Mutating a nanobody against a bacterial CENP-V/GFA domain-containing protein

A leucine sits among polar and charged helix residues on the surface of the target, a bacterial CENP-V/GFA domain-containing protein. The starting nanobody covers this leucine with side chains from its binding loops CDR1 and CDR3, while CDR2 and part of the framework meet the residues nearby. All structures and effects described here are computed predictions, and none has been checked by experiment.

Target sequence: MSVTTAPFACTYDDGTTGALTEGLEGLNGKRVTQCALSRICGSCGRPLGRPIAFVGSGAEVARNAFHFPPLHLACAEQVVQQVATWQLVTTAGFEFVRPAKQDIDRRPTFEPNSLL

Starting nanobody: QVQLQESGGGLVQAGGSLRLSCAASGTLSNVLLMGWYRQAPGKEREFVATIWDDGDTLYADSVKGRFTISRDNAKNTVYLQMNSLKPEDTAVYYCAVYLLRGPDSNEILAYWGQGTQVTVSS

Structure prediction before any mutation:
């Protein structure tokens, strides 16, 4: 495959990596939470700057709720090309939202919240 | 409610070592992760090292191989061993604890220490 380095958020403690697919089955939930709490890029694992970028499906964009963690703009431009249907948005900030116990989707999301 | 107290900072020459300590008091339940962050003058606070409740650790690339995070559960204390220090490690170092409000809660609570200064001279 063309990518030589898996995104940080798709890496696992045992040295394996998850595939970057539209279903996001390869995301490591611990790494996603780490990105939120430590404010690091989901691709390169380094501190976020401004602007912050998110990538996701049209449905995720419409809902304003992304599963893939925040990215540097340059990293997002590379990651968004990995899945043909993904779109890229930019933001000044975001909210990290953990699922409620009754939610069908048990994964956390990121909600971009404006240029501020 | 959790209270955090850092110690162990100071002035050290490049190549030297320091060991930071962060003692936690209060109710420490439902911990997700604990860790160290730092803020250099004119820069934003950045991730240094974390240790998850299950013992899993993660390090920033800039400190990997030089810094080691550990904890002593009997003392509710987390440590940062800092070896091969460089001038760019100069910063205020903050201890942080993230925990869930309760076992079924979707709310994460964050607690921070006051910070301890580390200065590495060339």
């Amino acid at each position: 495959m063309s990518v030589t380095t898996a995104p940080f958020a798709c890496t696992y403690d045992d040295g394996t990596t998850g595939a970057l697919t539209e279903g996001l089955e390869g995301l490591n939930g611990k790494r996603v939470t780490q990105c939120a709490l430590s404010r690091i890029c989901g691709s390169c694992g380094r501190p976020l700057g401004r602007p912050i970028a998110f990538v996701g499906s049209g449905a995720e964009v419409a809902r304003n709720a992304f599963h893939f963690p925040p990215l540097h703009l340059a990293c997002a431009e590379q990651v968004v090309q990995q899945v043909a249907t993904w779109q890229l948005v930019t933001t000044a900030g975001f909210e990290f939202v953990r699922p409620a116990k009754q939610d069908i989707d048990r994964r956390p999301t990121f909600e971009p919240n404006s240029l501020l | 409610q959790v209270q955090l107290q850092e110690s162990g900072g100071g002035l050290v020459q490049a190549g030297g070592s320091l060991r930071l300590s962060c003692a936690a008091s209060g109710t420490l339940s439902n911990v997700l992760l604990m860790g160290w962050y730092r803020q250099a003058p004119g820069k934003e606070r950045e991730f240094v090292a974390t240790i998850w409740d299950d013992g899993d650790t993660l390090y920033a690339d800039s400190v990997k191989g030089r810094f080691t995070i550990s904890r002593d559960n009997a003392k509710n204390t987390v440590y940062l061993q800092m070896n091969s220090l460089k001038p760019e490690d100069t910063a205020v170092y903050y201890c942080a604890v993230y925990l869930l409000r309760g076992p079924d809660s979707n709310e994460i609570l964050a607690y921070w220490g006051q910070g301890t200064q580390v200065t590495v001279s060339s």

Residues are numbered sequentially along each chain, not by an antibody scheme, and belong to the binder unless identified as the target's. Each variant is compared with the parent sequence, the best design up to that point.

The first variant changes Asn106 to Glu in CDR3, where the asparagine rests against target Arg98. With this mutation introduced, predicted affinity holds about steady, and the parent sequence stays. The glutamate only grazes target Arg98 and Pro99, which suggests that an opposite charge nearby adds little without a salt bridge.

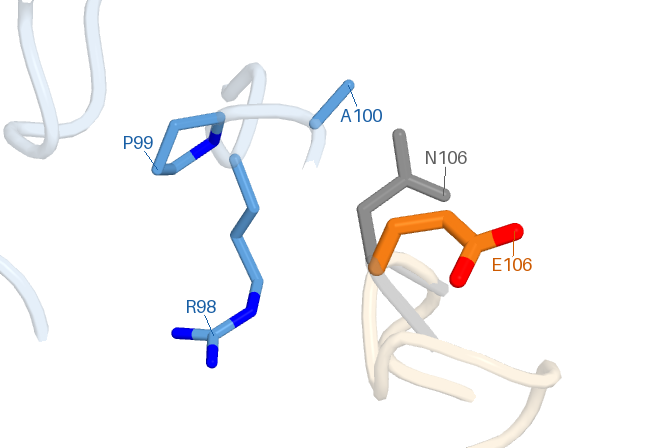
Asn106 to Glu beside target Arg98, Pro99 and Ala100, with the old side chain gray, the new one orange and target residues blue. In every panel, a dashed line is a polar contact in that particular model; the text counts only contacts that most of the models share.

The next variant combines Leu33 to Met, Leu58 to Thr and Tyr98 to Ile, one in each CDR. Leu33 and Tyr98 touch target Leu37, the tyrosine also hydrogen bonding to its backbone, while Leu58 meets target Phe8 and Gln34. Introducing these mutations is predicted to lower binding sharply. No reliable complex emerges, and the loss cannot be assigned to one change.

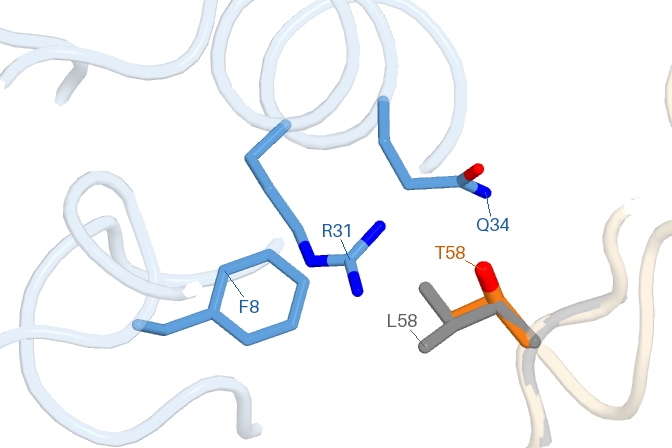
Leu58 to Thr, overlaid on the parent pose near target Phe8, Arg31 and Gln34.

Tyr59 to Phe in CDR2 comes with Leu100 to Tyr and Leu109 to Ile in CDR3. Of the old residues, only Leu100 reaches the target, brushing its Arg98. Under these mutations, the modelled interface becomes weaker. Tyr100 lies against target Arg98 and hydrogen bonds to it, while the other two still make no steady contact, so the contacts do not explain the decline.

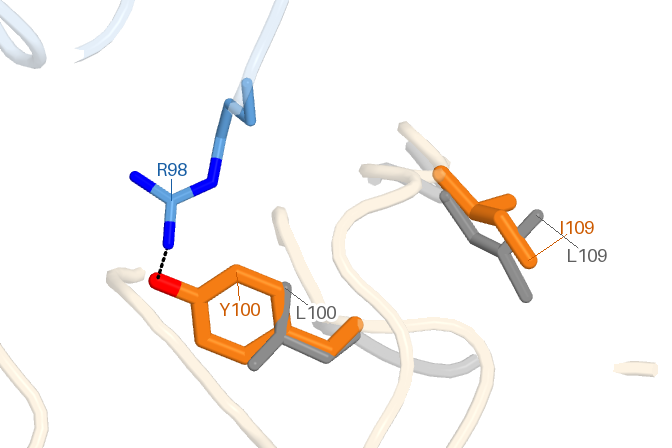
Leu100 to Tyr and Leu109 to Ile, with target Arg98.

Trp52 to Leu replaces a CDR2 ring that covers target Lys30 and Thr33 and hydrogen bonds to target Gln34. For this mutation, the model expects binding to fall steeply. The binder's placement becomes uncertain. Leucine probably offers too little surface to replace the broad indole, and its side chain cannot hydrogen bond.

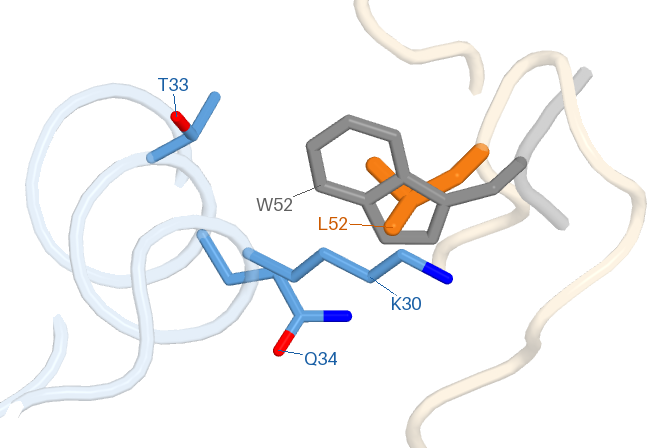
Trp52 to Leu beside target Lys30, Thr33 and Gln34.

Another variant joins Trp52 to Leu with Tyr98 to Val and Ile108 to Phe. Both CDR3 residues touch target Leu37, and Ile108 also meets target Phe96 and Arg98. Given these changes, the model would expect greatly diminished binding. It finds no dependable arrangement, and losing Trp52 may be explanation enough.

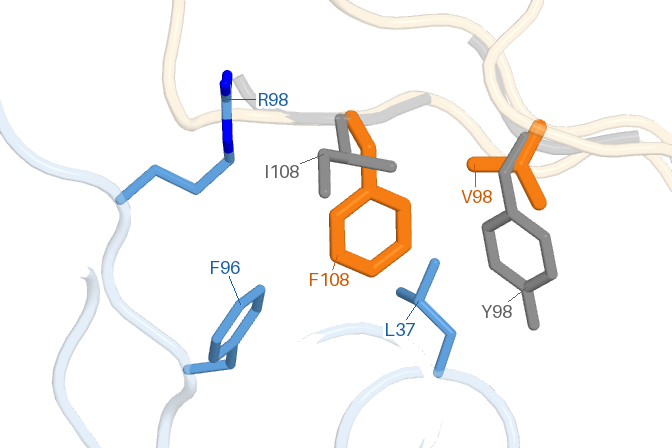
Ile108 to Phe and Tyr98 to Val, overlaid on the parent pose near target Leu37, Phe96 and Arg98.

Thr50 to Phe exchanges a small CDR2 residue, hydrogen bonded to target Gln34, for an aromatic one. In the model, this mutation likely favors complex formation, and the variant becomes the parent sequence. Phe50 lies against target Gln34 and Leu37, and burying that surface plausibly outweighs the lost hydrogen bond.

The binder also shifts. Framework Phe47 moves from target Ser38 and Ile40 to target Gln34, Glu44 reaches target Pro47, and the Thr57 backbone hydrogen bonds to target Lys30. Trp52 gives up its bond to target Gln34.

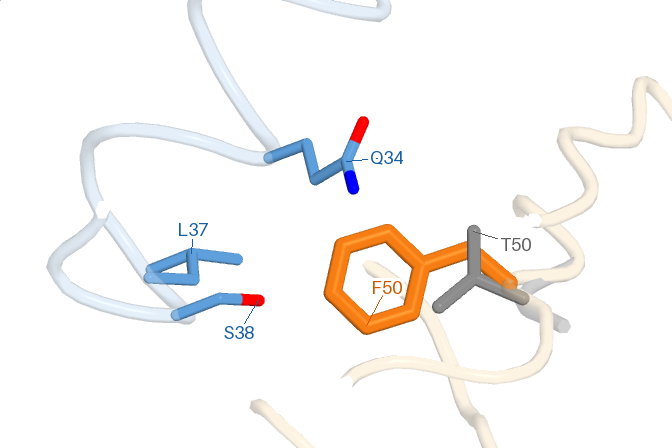
Thr50 to Phe near target Gln34, Leu37 and Ser38, with the old binder overlaid on the new pose.

On this parent, Phe50 to Val accompanies Tyr98 to Phe and Asn106 to Phe. Phe50 and Tyr98 both contact target Leu37, while Asn106 skims target Phe96, Val97 and Arg98. With these mutations introduced, predicted affinity falls a long way. The new contacts are uncertain, although valine presumably covers less of the helix than a ring does.

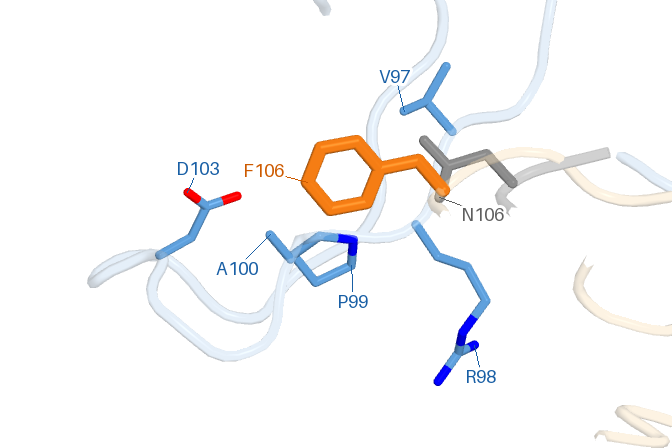
Asn106 to Phe, with target residues including Val97, Arg98 and Pro99.

Trp52 to Phe, Asn106 to Asp and Ile108 to Val alter the ring over target Lys30 and Thr33, the light contact near target Arg98, and the packing against target Leu37 and Phe96. Introducing them is expected to lower binding greatly. Phe52 keeps the tryptophan's partners and Asp106 meets target Arg98, but Val108 scarcely reaches target Leu37. Asp54 gains a salt bridge to target Lys30, while Asp61 loses one to target Arg31, and the Glu44 and Thr57 contacts disappear. The two smaller hydrophobic side chains may leave the interface underfilled.

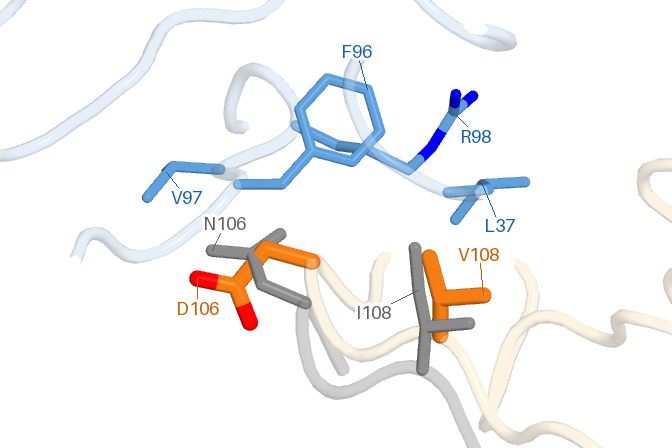
Asn106 to Asp and Ile108 to Val beside target Leu37, Phe96, Val97 and Arg98.

Leu58 to Gln and Leu100 to Gln are next combined with Ile108 to Val. Leu58 now lies against target Lys30, Arg31 and Gln34, and Leu100 against target Arg98. Under the three mutations, the predicted interface becomes much weaker. No trustworthy structure results. Lysine and arginine have long hydrocarbon stems, which may suit leucine better than glutamine.

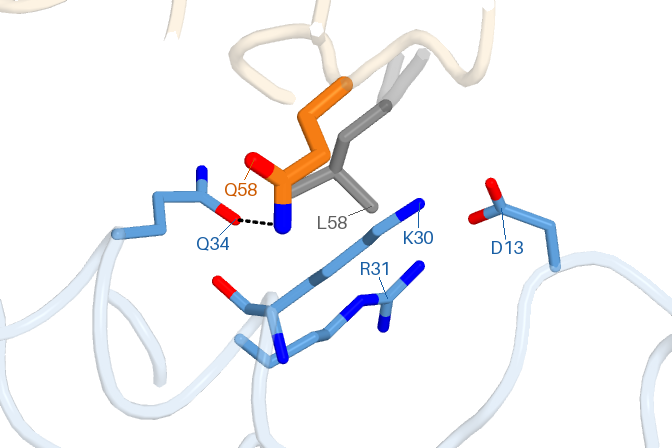
Leu58 to Gln among target Asp13, Lys30, Arg31 and Gln34.

Leu58 to Phe and Ile108 to Leu revisit two of those packing positions, together with Tyr59 to Val at a residue that just reaches target Arg31. For this set, the model expects binding to fall substantially. It cannot place the binder with confidence. All three replacements are hydrophobic, so shape probably matters as well as polarity.

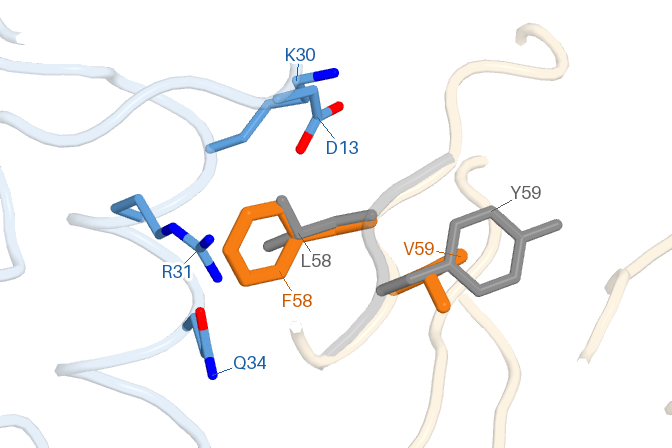
Leu58 to Phe and Tyr59 to Val, overlaid on the parent pose near target Asp13, Lys30, Arg31 and Gln34.

Phe50 to Trp enlarges the ring that rests on target Gln34 and Leu37. Given this mutation, the model would expect severely diminished binding. Trp50 keeps both partners and adds target Thr33, but Leu33 loses target Leu37 and Lys64 no longer rests on target Asp13. The larger ring may be disturbing the fit around it.

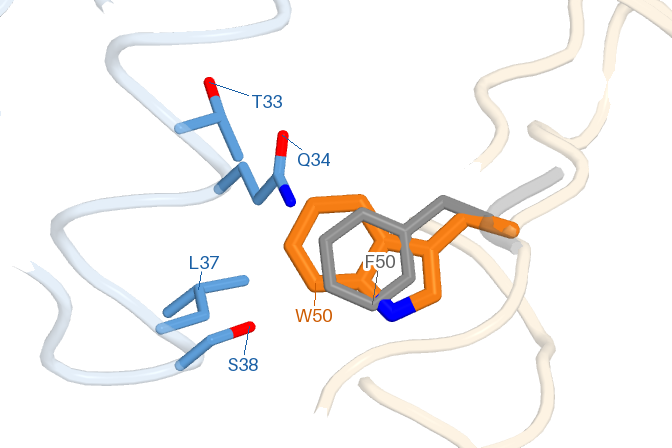
Phe50 to Trp beside target Thr33, Gln34, Leu37 and Ser38.

Phe50 to Leu, Leu100 to Gln and Ile108 to Val change two partners of target Leu37 and one of target Arg98. The combination is predicted to disfavor complex formation strongly. Its geometry is unresolved, though thinner packing around the target leucine is a reasonable suspect.

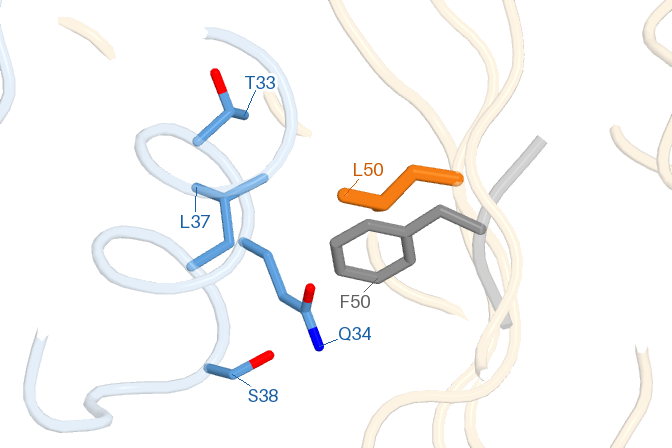
Phe50 to Leu beside target Thr33, Gln34, Leu37 and Ser38.

Tyr59 to Phe, now alone, removes a hydroxyl from a residue in slight contact with target Arg31. With it introduced, computed affinity holds roughly steady, and the parent sequence is retained. Phe59 makes the same glancing contact, so the hydroxyl appears dispensable.

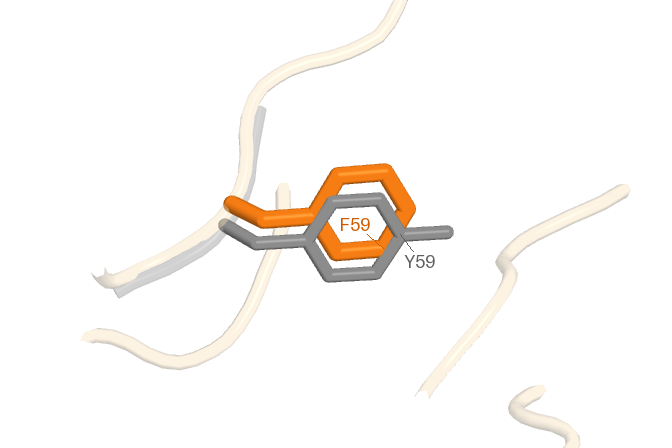
Tyr59 to Phe, with no target residue close enough to be drawn.

Phe50 to Asn, Trp52 to Leu and Asp56 to Tyr replace the two CDR2 rings on the helix and an aspartate salt bridged to target Lys30. Introducing them is predicted to lower binding by a wide margin. In a shifted pose, Asn50 hydrogen bonds to target Gln34 and Ser38, Leu52 meets target Lys30 and Gln34, and Tyr56 touches target Asp13, Lys30 and Arg31. Phe47 returns to its original partners, and the Thr57 backbone bond is lost. The new contacts apparently cannot repay the loss of both rings and the charge pair.

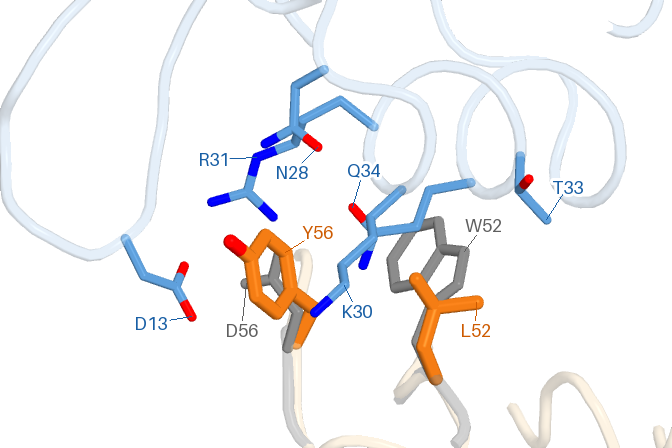
Asp56 to Tyr and Trp52 to Leu near target Asp13, Lys30, Arg31 and Gln34, with the old binder overlaid on the new pose.

Leu33 to Val shortens a CDR1 side chain that touches target Leu37. Under this mutation, the modelled interface becomes neither clearly stronger nor weaker, and the parent sequence stands. Val33 still reaches the target leucine, which probably explains the tolerance.

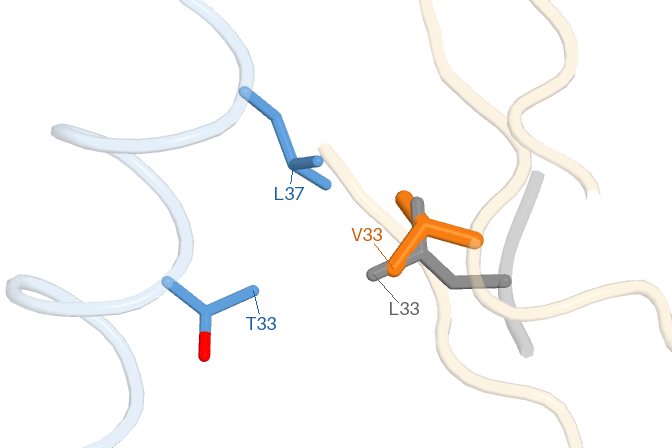
Leu33 to Val beside target Thr33 and Leu37.

Phe50 to Leu returns with Thr57 to Ser and Tyr98 to Lys. Both old rings contact target Leu37, and Thr57 bonds through its backbone to target Lys30. For these mutations, the model expects a large fall in binding. No clear binding mode emerges, but a charged lysine beside the target leucine could be costly to bury.

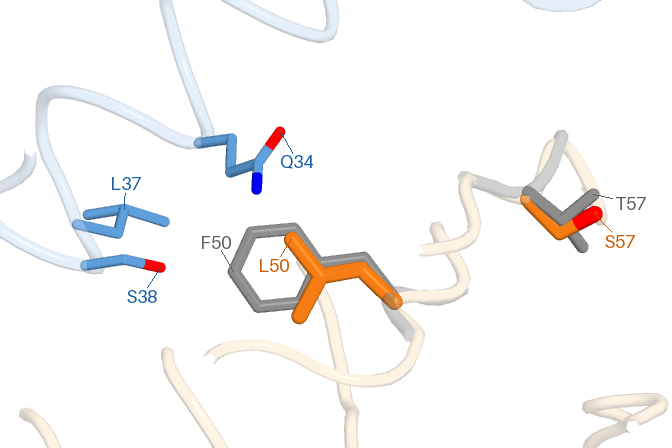
Phe50 to Leu and Thr57 to Ser, overlaid on the parent pose near target Gln34, Leu37 and Ser38.

Phe50 to Tyr adds a hydroxyl to the ring on target Gln34 and Leu37. Given this change, the model would expect diminished binding. Tyr50 keeps target Gln34 and hydrogen bonds to target Ser38, but leaves target Leu37. Asn106 gains contact with target Arg98, while framework Glu44, Asp61 and Lys64 lose interactions. Satisfying the hydroxyl may draw the ring off its hydrophobic partner.

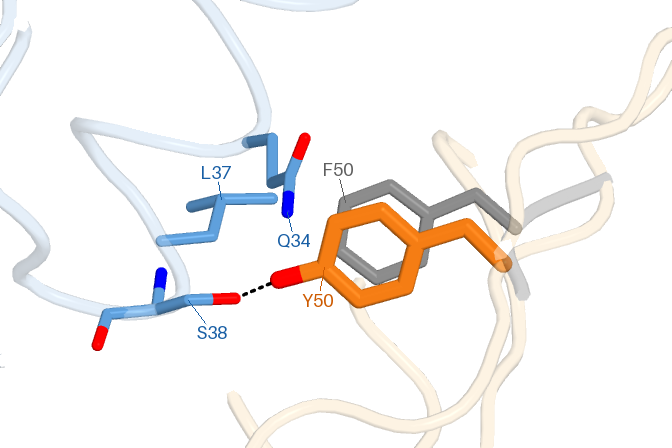
Phe50 to Tyr beside target Gln34, Leu37 and Ser38.

Tyr59 to Phe and Leu100 to Tyr are combined with Glu107 to Asp in CDR3. Tyr59 grazes target Arg31, Leu100 rests on target Arg98, and Glu107 has no steady partner. By prediction, this set likely favors complex formation, and all three mutations are kept. Phe59 and Tyr100 retain those contacts, while Asp107 sits near the like charge of target Glu95. Leu32 now reaches target Leu37, and Pro103 and Asn106 gain backbone-mediated hydrogen bonds with target Arg98.

CDR3 may be settling more closely onto the target, but no single mutation earns the credit. The same changes at positions 59 and 100 lower predicted binding when combined with Leu109 to Ile in the starting sequence, so context seems to matter.

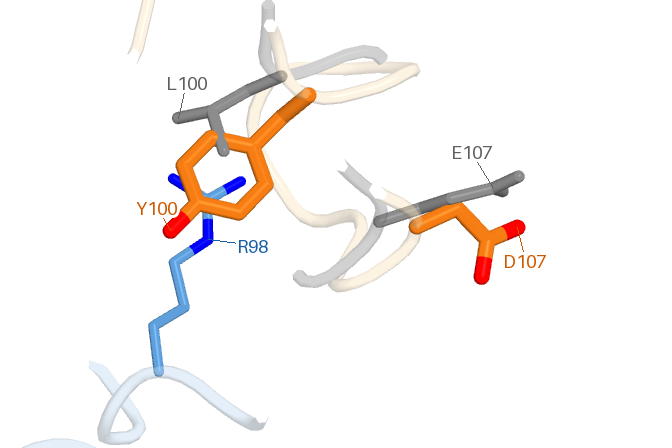
Leu100 to Tyr and Glu107 to Asp, with target Arg98.

The best design overall carries Thr50 to Phe, Tyr59 to Phe, Leu100 to Tyr and Glu107 to Asp. Its interface is confidently modelled, and its predicted binding is far better than that of the starting nanobody.

Final sequence: QVQLQESGGGLVQAGGSLRLSCAASGTLSNVLLMGWYRQAPGKEREFVAFIWDDGDTLFADSVKGRFTISRDNAKNTVYLQMNSLKPEDTAVYYCAVYLYRGPDSNDILAYWGQGTQVTVSS

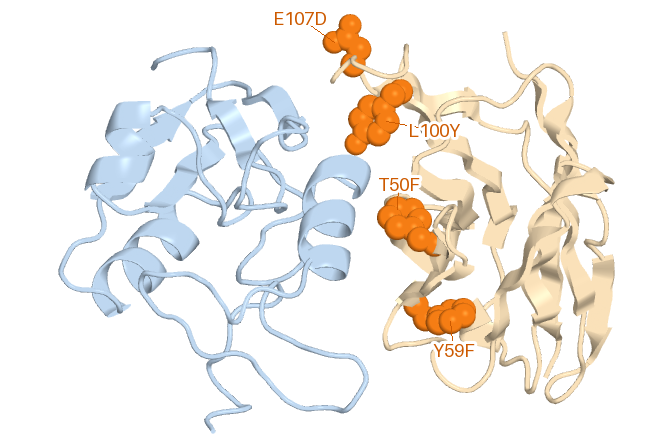
The final complex, with the target pale blue, the binder pale orange and side chains that differ from the start as orange spheres.

The predictions favor a binder that surrounds target Leu37 with closely fitted hydrophobic groups, here Leu32, Leu33, Phe50, Tyr98 and Ile108. Position 33 tolerates valine, but position 50 prefers phenylalanine to threonine, tyrosine or tryptophan. Around target Lys30, the favored arrangement is the broad ring of Trp52 alongside Leu58 and the negative charge of Asp56. At target Arg98, it is packing from position 100 together with hydrogen bonds from the CDR3 backbone.

The predictions argue against shrinking Trp52 to leucine, enlarging Phe50 or trading its packing for a hydrogen bond. Leu58, Tyr98 and Ile108 also look best left alone, although that evidence comes only from variants with several mutations.